# Changing a nanobody against a DUF3870 protein

The surface this nanobody covers includes one side of a helix near the target's C-terminus, the tail beyond it, and a neighbouring loop that leads into another helix. The target is a DUF3870 domain-containing protein from Bacillales, and the sequence shown may be a single domain of it. All structures and binding changes here are computational predictions, unconfirmed by measurement.

Target sequence: MEELNTVLVTGYSKAPQGTSMYEVYKHAGIVLEVDLISHKIVGVEFTFVAALTKNFFERLLIGYQLDHGLEPLIQRIQSHYFAPSQQAIIVALQSAVQRYWDLLEKQK

Starting nanobody: QVQLQESGGGLVQAGGSLRLSCAVSGITVSDAVMYWYRQAPGKQRELVAIITTSGRKIYADSAKGRFTISRDNTKNTVYLQMDNLKPEDTAVYYCNALDDGEQYWGQGTQVTVSS

The predicted pose of the binder on its target:
Amino acid sequence: MEELNTVLVTGYSKAPQGTSMYEVYKHAGIVLEVDLISHKIVGVEFTFVAALTKNFFERLLIGYQLDHGLEPLIQRIQSHYFAPSQQAIIVALQSAVQRYWDLLEKQK
Amino acid sequence: QVQLQESGGGLVQAGGSLRLSCAVSGITVSDAVMYWYRQAPGKQRELVAIITTSGRKIYADSAKGRFTISRDNTKNTVYLQMDNLKPEDTAVYYCNALDDGEQYWGQGTQVTVSS
């Protein structure tokens, strides 16, 4: 049994009013699996998206190293994902990334 | 209302030093992940340094060994000490905060390094 080198972090934001996400969830939720050594995103899940949208975000996000800053990742989303939920997903992602950095203060 | 105000930029000769400051109001810098980015003309904005809420410091390869990020919690201010400056460090430098899932940006300060 190998020891895990990844963690899961979650982030949430308010869903934009007038979307199906708002009517069902009130919030956007994202889960990131992040490698503790490289700070690389190795997995992504959402609380509300269809499998096609999840697969798209896997291609967009997986492999990104969070220690290269957050802004290039945000710009990739803004350039490729044109939906009313865009901003809510961005805020949820920002929350998850902040939680990741906060988690690291407690590990060696 | 959250405000980030950069200062300390200017013209400096290669090999010189500058200290950038980012004065923050409306949030507490020790509760945020604080970033310095820079953007040279015609280039994409790139990371320079991160300081986490615990004080862990992370640097881009171009900054390692020459730049130091720090903060003063009593002044609610983040710093970037830049030593051994090179012409390729010429850029607008931006302070950025990630707090409670929101990003906040300063308006930037120009750094120009002449040969």
């Amino acid at each position: 049994m190998e020891e895990l080198n990844t963690v899961l972090v979650t982030g949430y934001s308010k869903a934009p009013q007038g979307t199906s996400m708002y009517e069902v969830y009130k919030h956007a939720g994202i889960v990131l699996e992040v490698d503790l050594i490289s700070h690389k995103i190795v997995g992504v899940e959402f609380t509300f998206v269809a499998a096609l949208t999840k697969n798209f975000f896997e291609r967009l996000l997986i492999g990104y190293q969070l220690d290269h800053g957050l802004e290039p990742l945000i710009q990739r989303i803004q350039s490729h994902y044109f939906a009313p939920s865009q901003q809510a997903i961005i805020v949820a992602l920002q929350s998850a990334v902040q939680r990741y950095w906060d988690l690291l203060e407690k590990q060696k | 209302q959250v405000q980030l105000q950069e200062s300390g930029g200017g013209l400096v000769q290669a090999g010189g030093s500058l200290r950038l400051s980012c004065a923050v109001s409306g949030i507490t810098v020790s509760d945020a992940v604080m970033y310095w980015y820079r953007q040279a003309p015609g280039k994409q904005r790139e990371l320079v340094a991160i300081i986490t809420t615990s004080g862990r410091k992370i640097y881009a390869d171009s900054a390692k060994g020459r730049f130091t990020i720090s903060r003063d919690n009593t002044k609610n201010t983040v710093y970037l000490q830049m030593d051994n400056l090179k012409p390729e460090d010429t850029a607008v430098y931006y302070c950025n905060a990630l707090d409670d899932g929101e990003q906040y940006w300063g308006q930037g300060t120009q750094v120009t390094v002449s040969s």

Numbering runs sequentially along each chain and follows no antibody scheme. Each mutant is built from, and compared with, the working design, meaning the best one so far.

## Mutant 1: D99R

What happens when the binder's Asp99, in CDR3, becomes arginine?

Result: The change is predicted to impair binding greatly, and is dropped. Asp99 only grazes target Gln98, and the mutant cannot be placed reliably on the target. Reversing the charge might disturb the loop, but so faint a contact does not explain the loss.

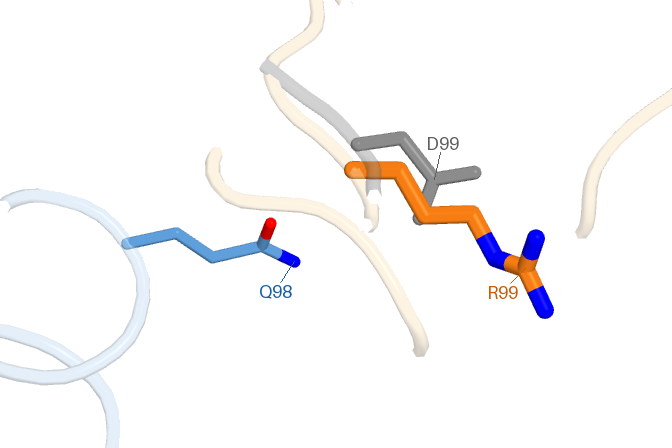
D99R near target Gln98, with the old side chain gray, the new one orange and target residues blue, as in all close-ups. Each close-up shows one of several predicted models, with close polar atoms joined by dashes; only those that persist from model to model count as bonds in the text.

## Mutant 2: Q103T

How does threonine fare in place of the binder's Gln103, in CDR3?

Result: It is predicted to impair binding, so the starting design stays. Gln103 lies against target Gln94 and hydrogen-bonds to it. The shorter threonine may not reach far enough to make that bond, though the mutant's position is too uncertain to tell.

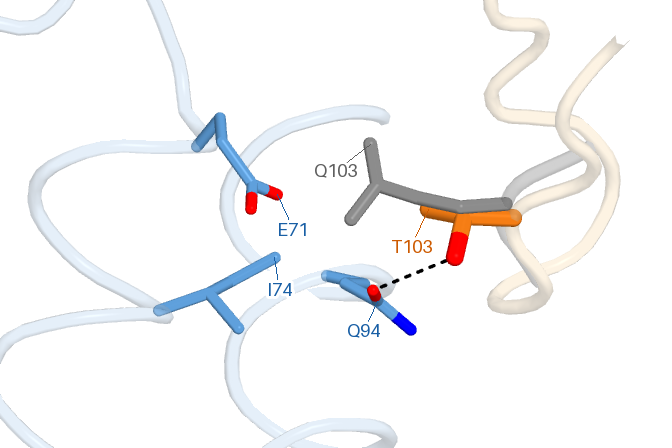
Q103T with target Glu71, Ile74 and Gln94.

## Mutant 3: Y35R

What does arginine do in place of the binder's Tyr35, in CDR1?

Result: Predicted binding is severely impaired, and tyrosine stays. Tyr35 lightly touches target Gly69, Leu70, Val97 and Trp101, whereas the mutant finds no dependable binding mode. This mostly nonpolar patch probably offers little to offset the cost of burying a charge.

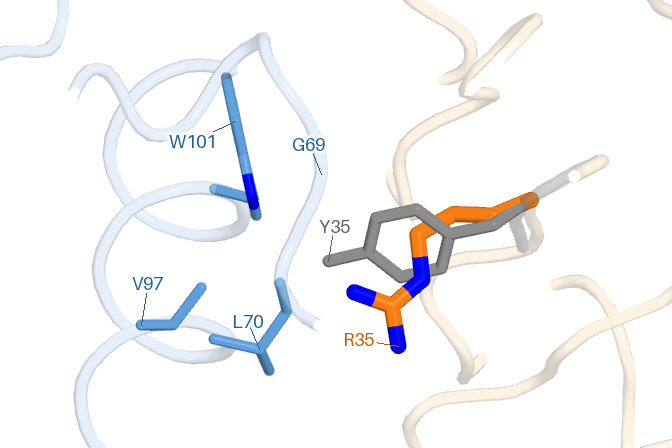
Y35R, laid onto the earlier design's pose, with target Gly69, Leu70, Val97 and Trp101.

## Mutant 4: E102Q

What follows when the binder's Glu102, in CDR3, becomes glutamine?

Result: E102Q is predicted to improve binding and enters the working design. Both side chains merely brush target Val91 and Gln94, so the contacts do not explain the gain. A neutral amide of the same size may be easier to accommodate beside an acid-rich target.

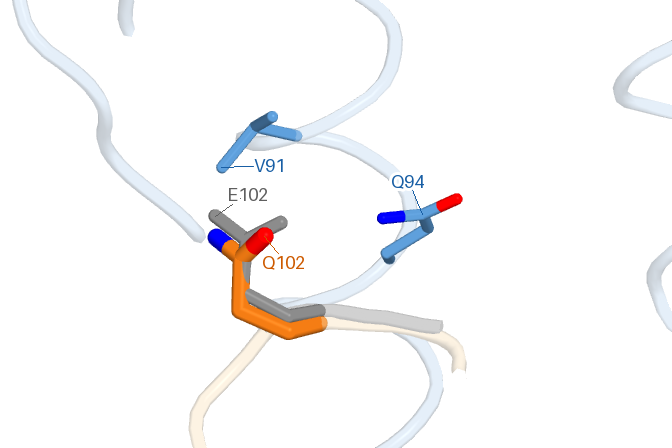
E102Q beside target Val91 and Gln94.

## Mutant 5: R56G

What is the effect of replacing the binder's Arg56, in CDR2, with glycine?

Result: This is predicted to impair binding, and arginine is retained. Arg56 rests against Leu104 in the target's tail, while glycine only skims target Lys106. The backbone of binder Leu98 gains a hydrogen bond to target Gln98, but that apparently cannot make up for lost packing and a potentially looser CDR2.

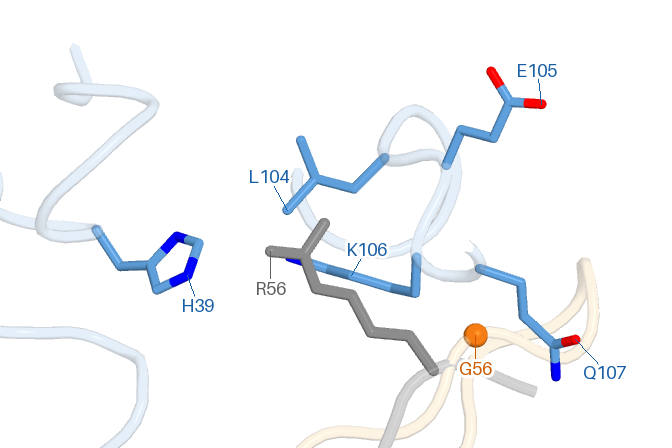
R56G with target His39 and the tail from Leu104 to Gln107.

## Mutant 6: T53I

How does the design respond to isoleucine at the binder's Thr53, in CDR2?

Result: The prediction is a large impairment of binding, and the change is discarded. Thr53 hydrogen-bonds to target Asp102, and the mutant has no trustworthy placement. Isoleucine lacks the hydroxyl, so it would probably crowd the carboxylate while giving it no partner.

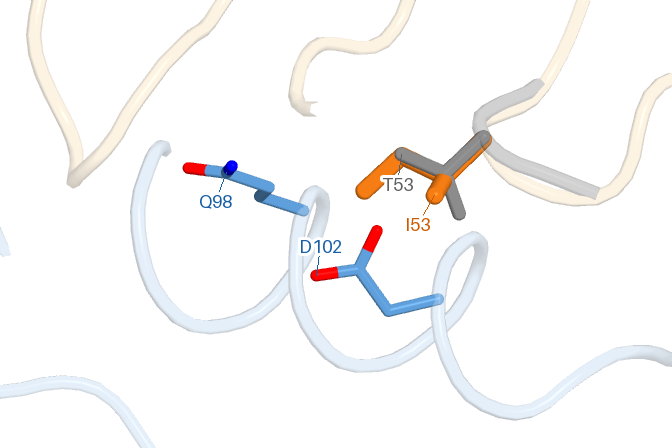
T53I, laid onto the earlier design's pose, with target Gln98 and Asp102.

## Mutant 7: Y35D+T53E+D100L

What happens with aspartate at 35 in CDR1, glutamate at 53 in CDR2 and leucine at 100 in CDR3?

Result: The set is predicted to impair binding sharply, and none of it is kept. In the working design, Tyr35 brushes target Leu70, Val97 and Trp101, Thr53 bonds to target Asp102, and the backbone of Asp100 bonds to target Gln98. The mutant's complex is uncertain. An acid in the nonpolar patch and another facing Asp102 are both plausible liabilities, but their effects cannot be separated from that of D100L.

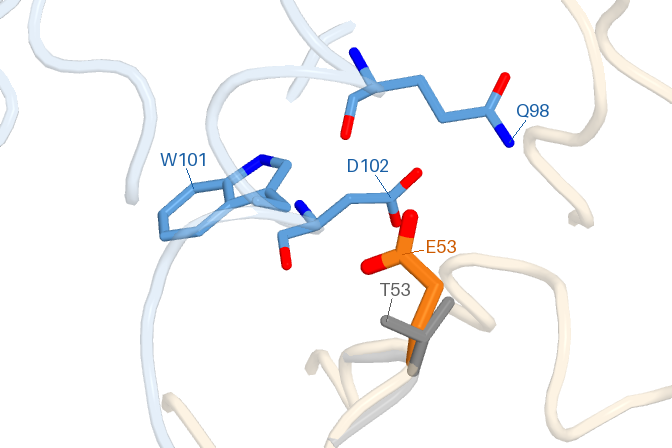
T53E, laid onto the earlier design's pose, with target Gln98, Trp101 and Asp102.

## Mutant 8: T53S+D99R+Q103T

What does serine at 53 in CDR2 do alongside arginine at 99 and threonine at 103 in CDR3?

Result: Together they are predicted to improve binding, and all three join the working design. Binder Ser53 preserves the hydrogen bond to target Asp102, and Arg99 grazes target Gln98 as aspartate did. Binder Thr103 still leans on target Gln94 but gives up the hydrogen bond. Target Gln98 gains a bond to the backbone of binder Asp31 and loses one to that of binder Gly101.

D99R and Q103T were each unfavorable alone in the starting design. Their effects seem to depend on context, which now includes both E102Q and T53S, so no single change can take the credit.

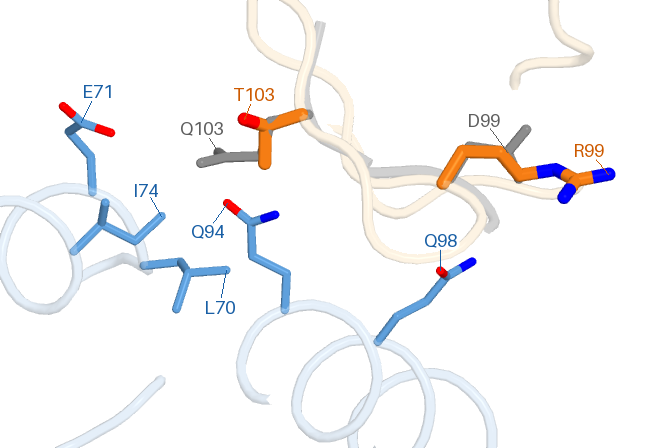
Q103T and D99R with target Leu70, Glu71, Ile74, Gln94 and Gln98.

## Mutant 9: I50T+G55D+G101D

How do threonine at 50 and aspartate at 55, both in CDR2, combine with aspartate at 101 in CDR3?

Result: Binding is predicted to be heavily impaired, so the working design stands. Binder Ile50 sits against target Trp101, Gly55 has no lasting contact, and the backbone of binder Gly101 bonds to target Gln94. No reliable arrangement emerges for the mutant. Less nonpolar cover for the tryptophan, added negative charge and the loss of flexible glycines could each contribute.

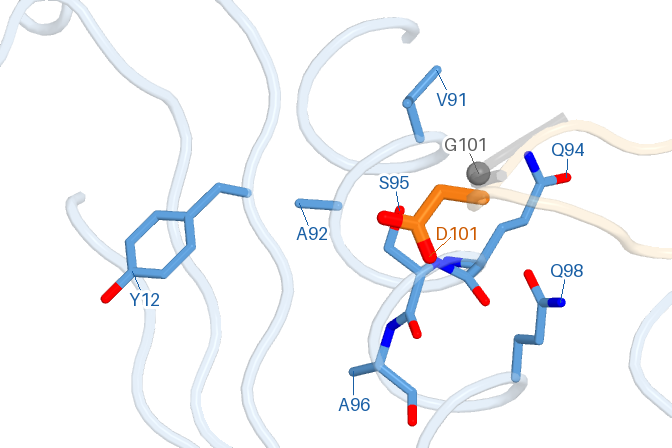
G101D, laid onto the earlier design's pose, with target Tyr12, Val91, Gln94, Ser95 and Gln98.

## Mutant 10: Y35V

How does valine compare with the binder's Tyr35, in CDR1?

Result: Valine is predicted to impair binding greatly and is rejected. Tyrosine's light contacts with target Gly69, Leu70, Val97 and Trp101 give way to an ill-defined complex. Being nonpolar seems insufficient here, perhaps because valine leaves empty the space that the ring fills.

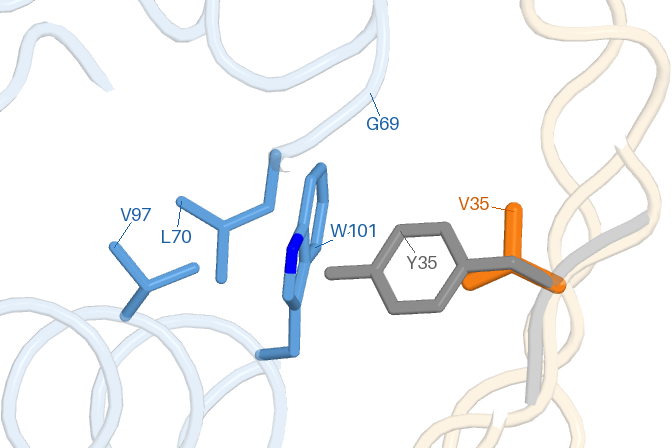
Y35V, laid onto the earlier design's pose, with target Gly69, Leu70, Val97 and Trp101.

## Mutant 11: I50L+L98R+G101T

What comes of leucine at 50 in CDR2, with arginine at 98 and threonine at 101 in CDR3?

Result: A major impairment of binding is predicted, and the set is dropped. Beforehand, binder Ile50 meets target Trp101, binder Leu98 lies along target Gln94 and Gln98, and the backbone of binder Gly101 bonds to Gln94. Afterwards the nanobody cannot be positioned with confidence. Arginine and threonine may both crowd the helix, but neither is tested alone.

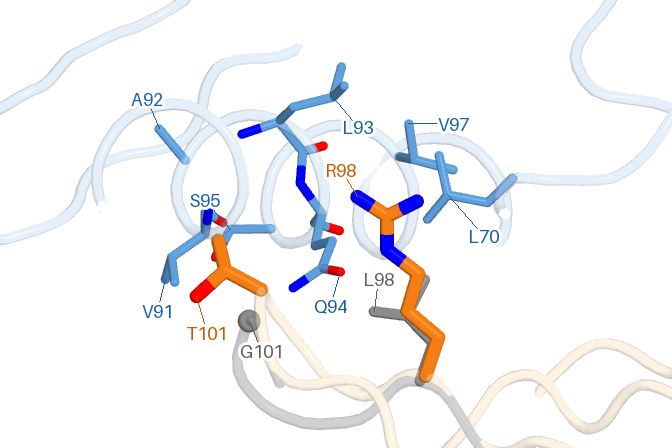
L98R and G101T, laid onto the earlier design's pose, with target Leu70, Val91, Gln94, Ser95 and Val97.

## Mutant 12: G101Q

What happens when the binder's Gly101, in CDR3, becomes glutamine?

Result: The change is predicted to impair binding, and glycine stays. Glutamine reaches the backbone of target Tyr12 with a hydrogen bond and presses against target Val91 and Ser95, while binder Tyr35 settles onto target Gly69. However, the backbone bonds from binder position 101 to target Gln94 and from binder Asp100 to target Gln98 disappear. The loop's close fit to the helix appears to matter more than the added contacts.

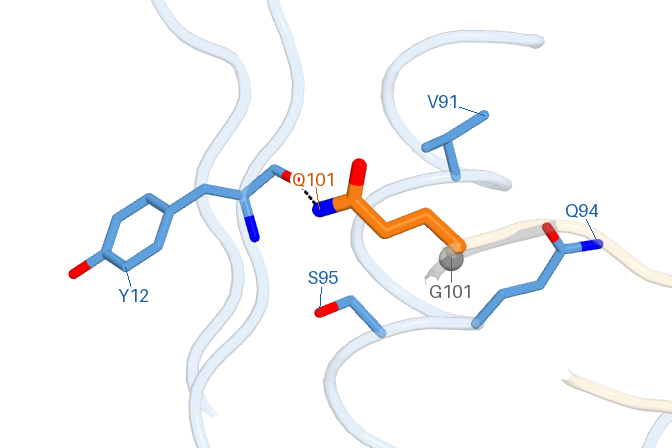
G101Q with target Tyr12, Val91, Gln94 and Ser95.

## Mutant 13: S53N+D100E+G101S

What is the effect of asparagine at 53 in CDR2, with glutamate at 100 and serine at 101 in CDR3?

Result: This combination is predicted to impair binding severely and is not carried forward. Binder Asn53 still bonds to target Asp102, and the backbones of Glu100 and Ser101 keep their bonds to target Gln98 and Gln94, respectively. Ser101 also touches and hydrogen-bonds to target Ser95. Elsewhere, binder Tyr35 gains contact with target Gly69, binder Ile50 with target Asp67, and binder Thr103 bonds to Gln94. These contacts do not explain the loss, and show that a richer interface need not be predicted to bind better.

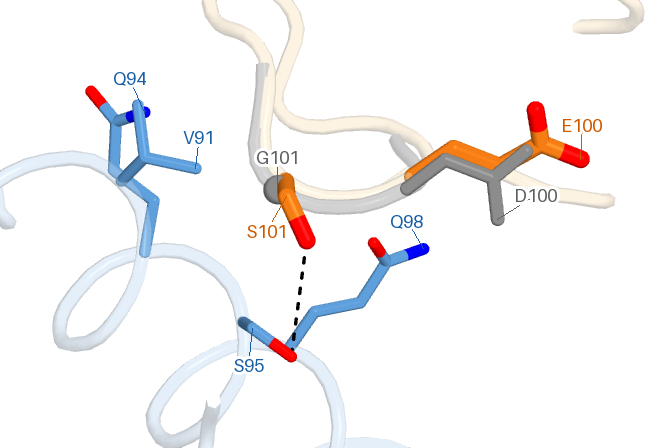
G101S and D100E with target Val91, Gln94, Ser95 and Gln98.

## Mutant 14: T52V

How does valine fare in place of the binder's Thr52, in CDR2?

Result: Binding is predicted to improve, and T52V becomes part of the working design. Both residues rest on target Trp101. Valine has nearly the same shape but carries a methyl in place of the hydroxyl, which probably suits the indole ring better. Binder Tyr35 also closes onto target Gly69, and binder Ser54 onto target Lys106.

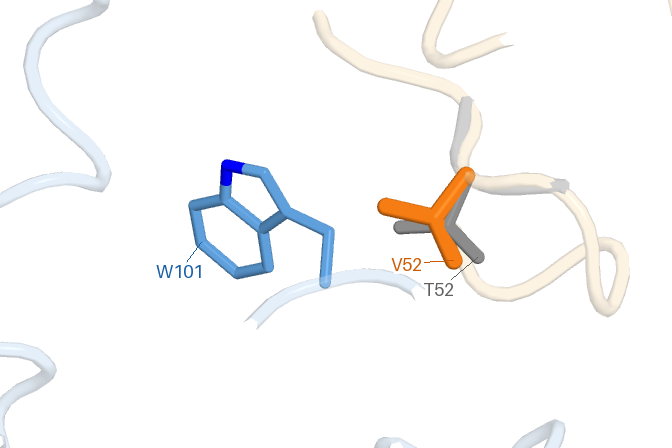
T52V beside target Trp101.

## Mutant 15: L98T

What does threonine do in place of the binder's Leu98, in CDR3?

Result: It is predicted to impair binding greatly, so leucine remains. Leu98 now nestles among target Leu70, Gln94, Val97 and Gln98, whereas the mutant's placement is unreliable. A shorter, more polar side chain probably leaves this spot poorly filled.

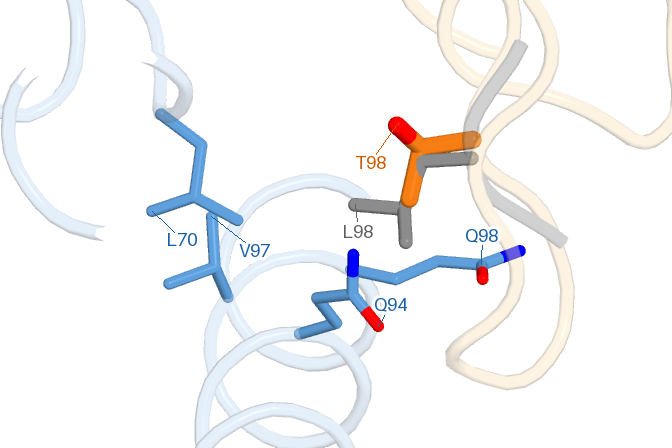
L98T with target Leu70, Gln94, Val97 and Gln98.

## Mutant 16: Y35W

How does tryptophan compare with the binder's Tyr35, in CDR1?

Result: Predicted binding is strongly impaired, and the change is set aside. Tyr35 fits against target Gly69, but no convincing complex is found with tryptophan, whose double ring may be too broad. Taken with arginine and valine, this suggests that the site needs tyrosine's particular size and shape.

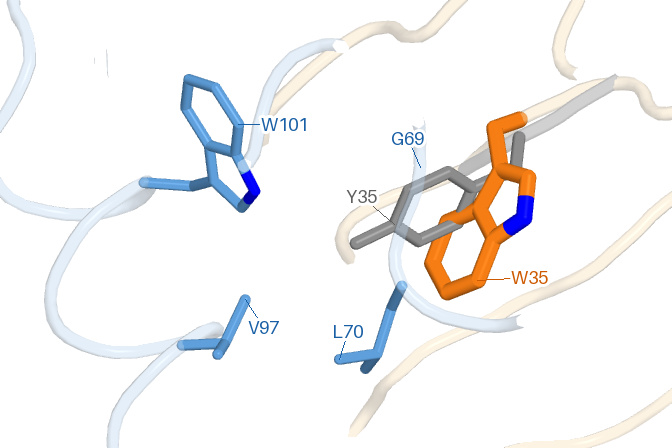
Y35W, laid onto the earlier design's pose, with target Gly69, Leu70, Val97 and Trp101.

## Mutant 17: G101L

What follows when the binder's Gly101, in CDR3, becomes leucine?

Result: Leucine is predicted to impair binding by a wide margin and is not kept. Glycine's backbone bonds to target Gln94, while the mutant's contacts cannot be established. Every replacement tried here, alone or in combination, is unfavorable, which suggests that the loop benefits from glycine's small size or backbone freedom.

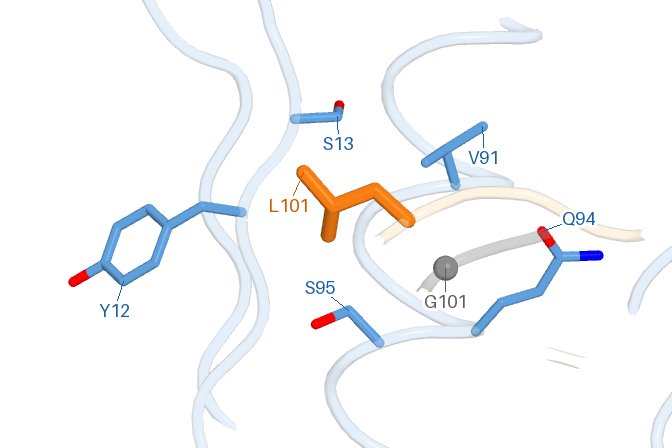
G101L with target Tyr12, Ser13, Val91, Gln94 and Ser95.

## Mutant 18: V33P+V52Y+I58L

What happens with proline at 33 in CDR1, and tyrosine at 52 and leucine at 58 in CDR2?

Result: The trio is predicted to impair binding severely, leaving the working design unchanged. All three original residues lie against target Trp101, with binder Val33 also meeting target Gln98 and binder Ile58 meeting target Asp67. The mutant has no well-defined position. A stiffer backbone, a bulky ring and altered branching may spoil the fit around the tryptophan, though their shares are unknown.

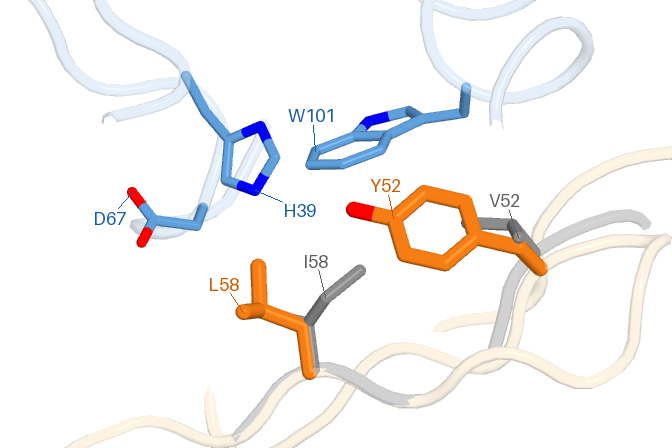
I58L and V52Y, laid onto the earlier design's pose, with target His39, Asp67 and Trp101.

## The final design

The best design overall is mutant 14, carrying T52V+T53S+D99R+E102Q+Q103T. It is predicted to bind far better than the starting nanobody, and its interface is modelled with confidence.

Final nanobody: QVQLQESGGGLVQAGGSLRLSCAVSGITVSDAVMYWYRQAPGKQRELVAIIVSSGRKIYADSAKGRFTISRDNTKNTVYLQMDNLKPEDTAVYYCNALRDGQTYWGQGTQVTVSS

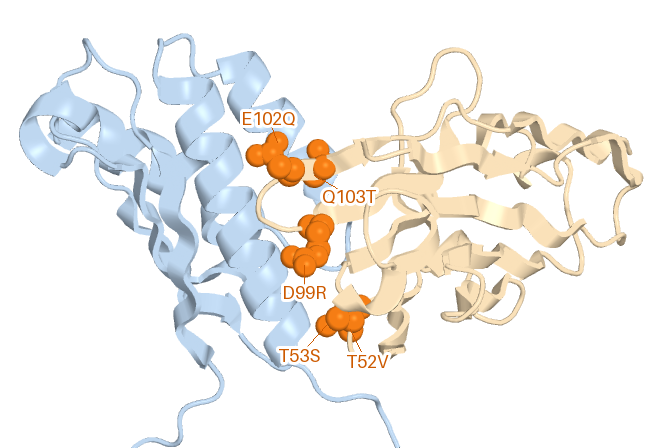
The whole final complex, with the target pale blue, the binder pale orange and side chains that differ from the start as orange spheres.

## What this target wants from a binder

The predictions favor compact nonpolar side chains around target Trp101, supplied by binder Val33, Ile50, Val52 and Ile58. Nearby, they favor tyrosine at binder position 35 against target Gly69, and leucine at 98 between target Leu70 and the C-terminal helix. Framework residues Tyr37, Leu47 and Trp105 cover the target from His68 to Glu71, with Tyr37 bonding to its backbone, although none of these is varied.

Along the helix, target Gln94 and Gln98 bond to the backbone of binder Asp31, Asp100 and Gly101. Glycine is preferred at binder position 101, and glutamine over glutamate at 102. A small hydroxyl side chain at 53 suits target Asp102, while binder Ser54 and Arg56 hold the tail. Binder Arg99 and Thr103 are supported only in combination with Ser53 and Gln102.

The predictions disfavor replacing binder Tyr35, shrinking Leu98, stripping the side chain from Arg56, placing isoleucine opposite target Asp102, and adding a side chain at binder position 101, even one that makes new contacts.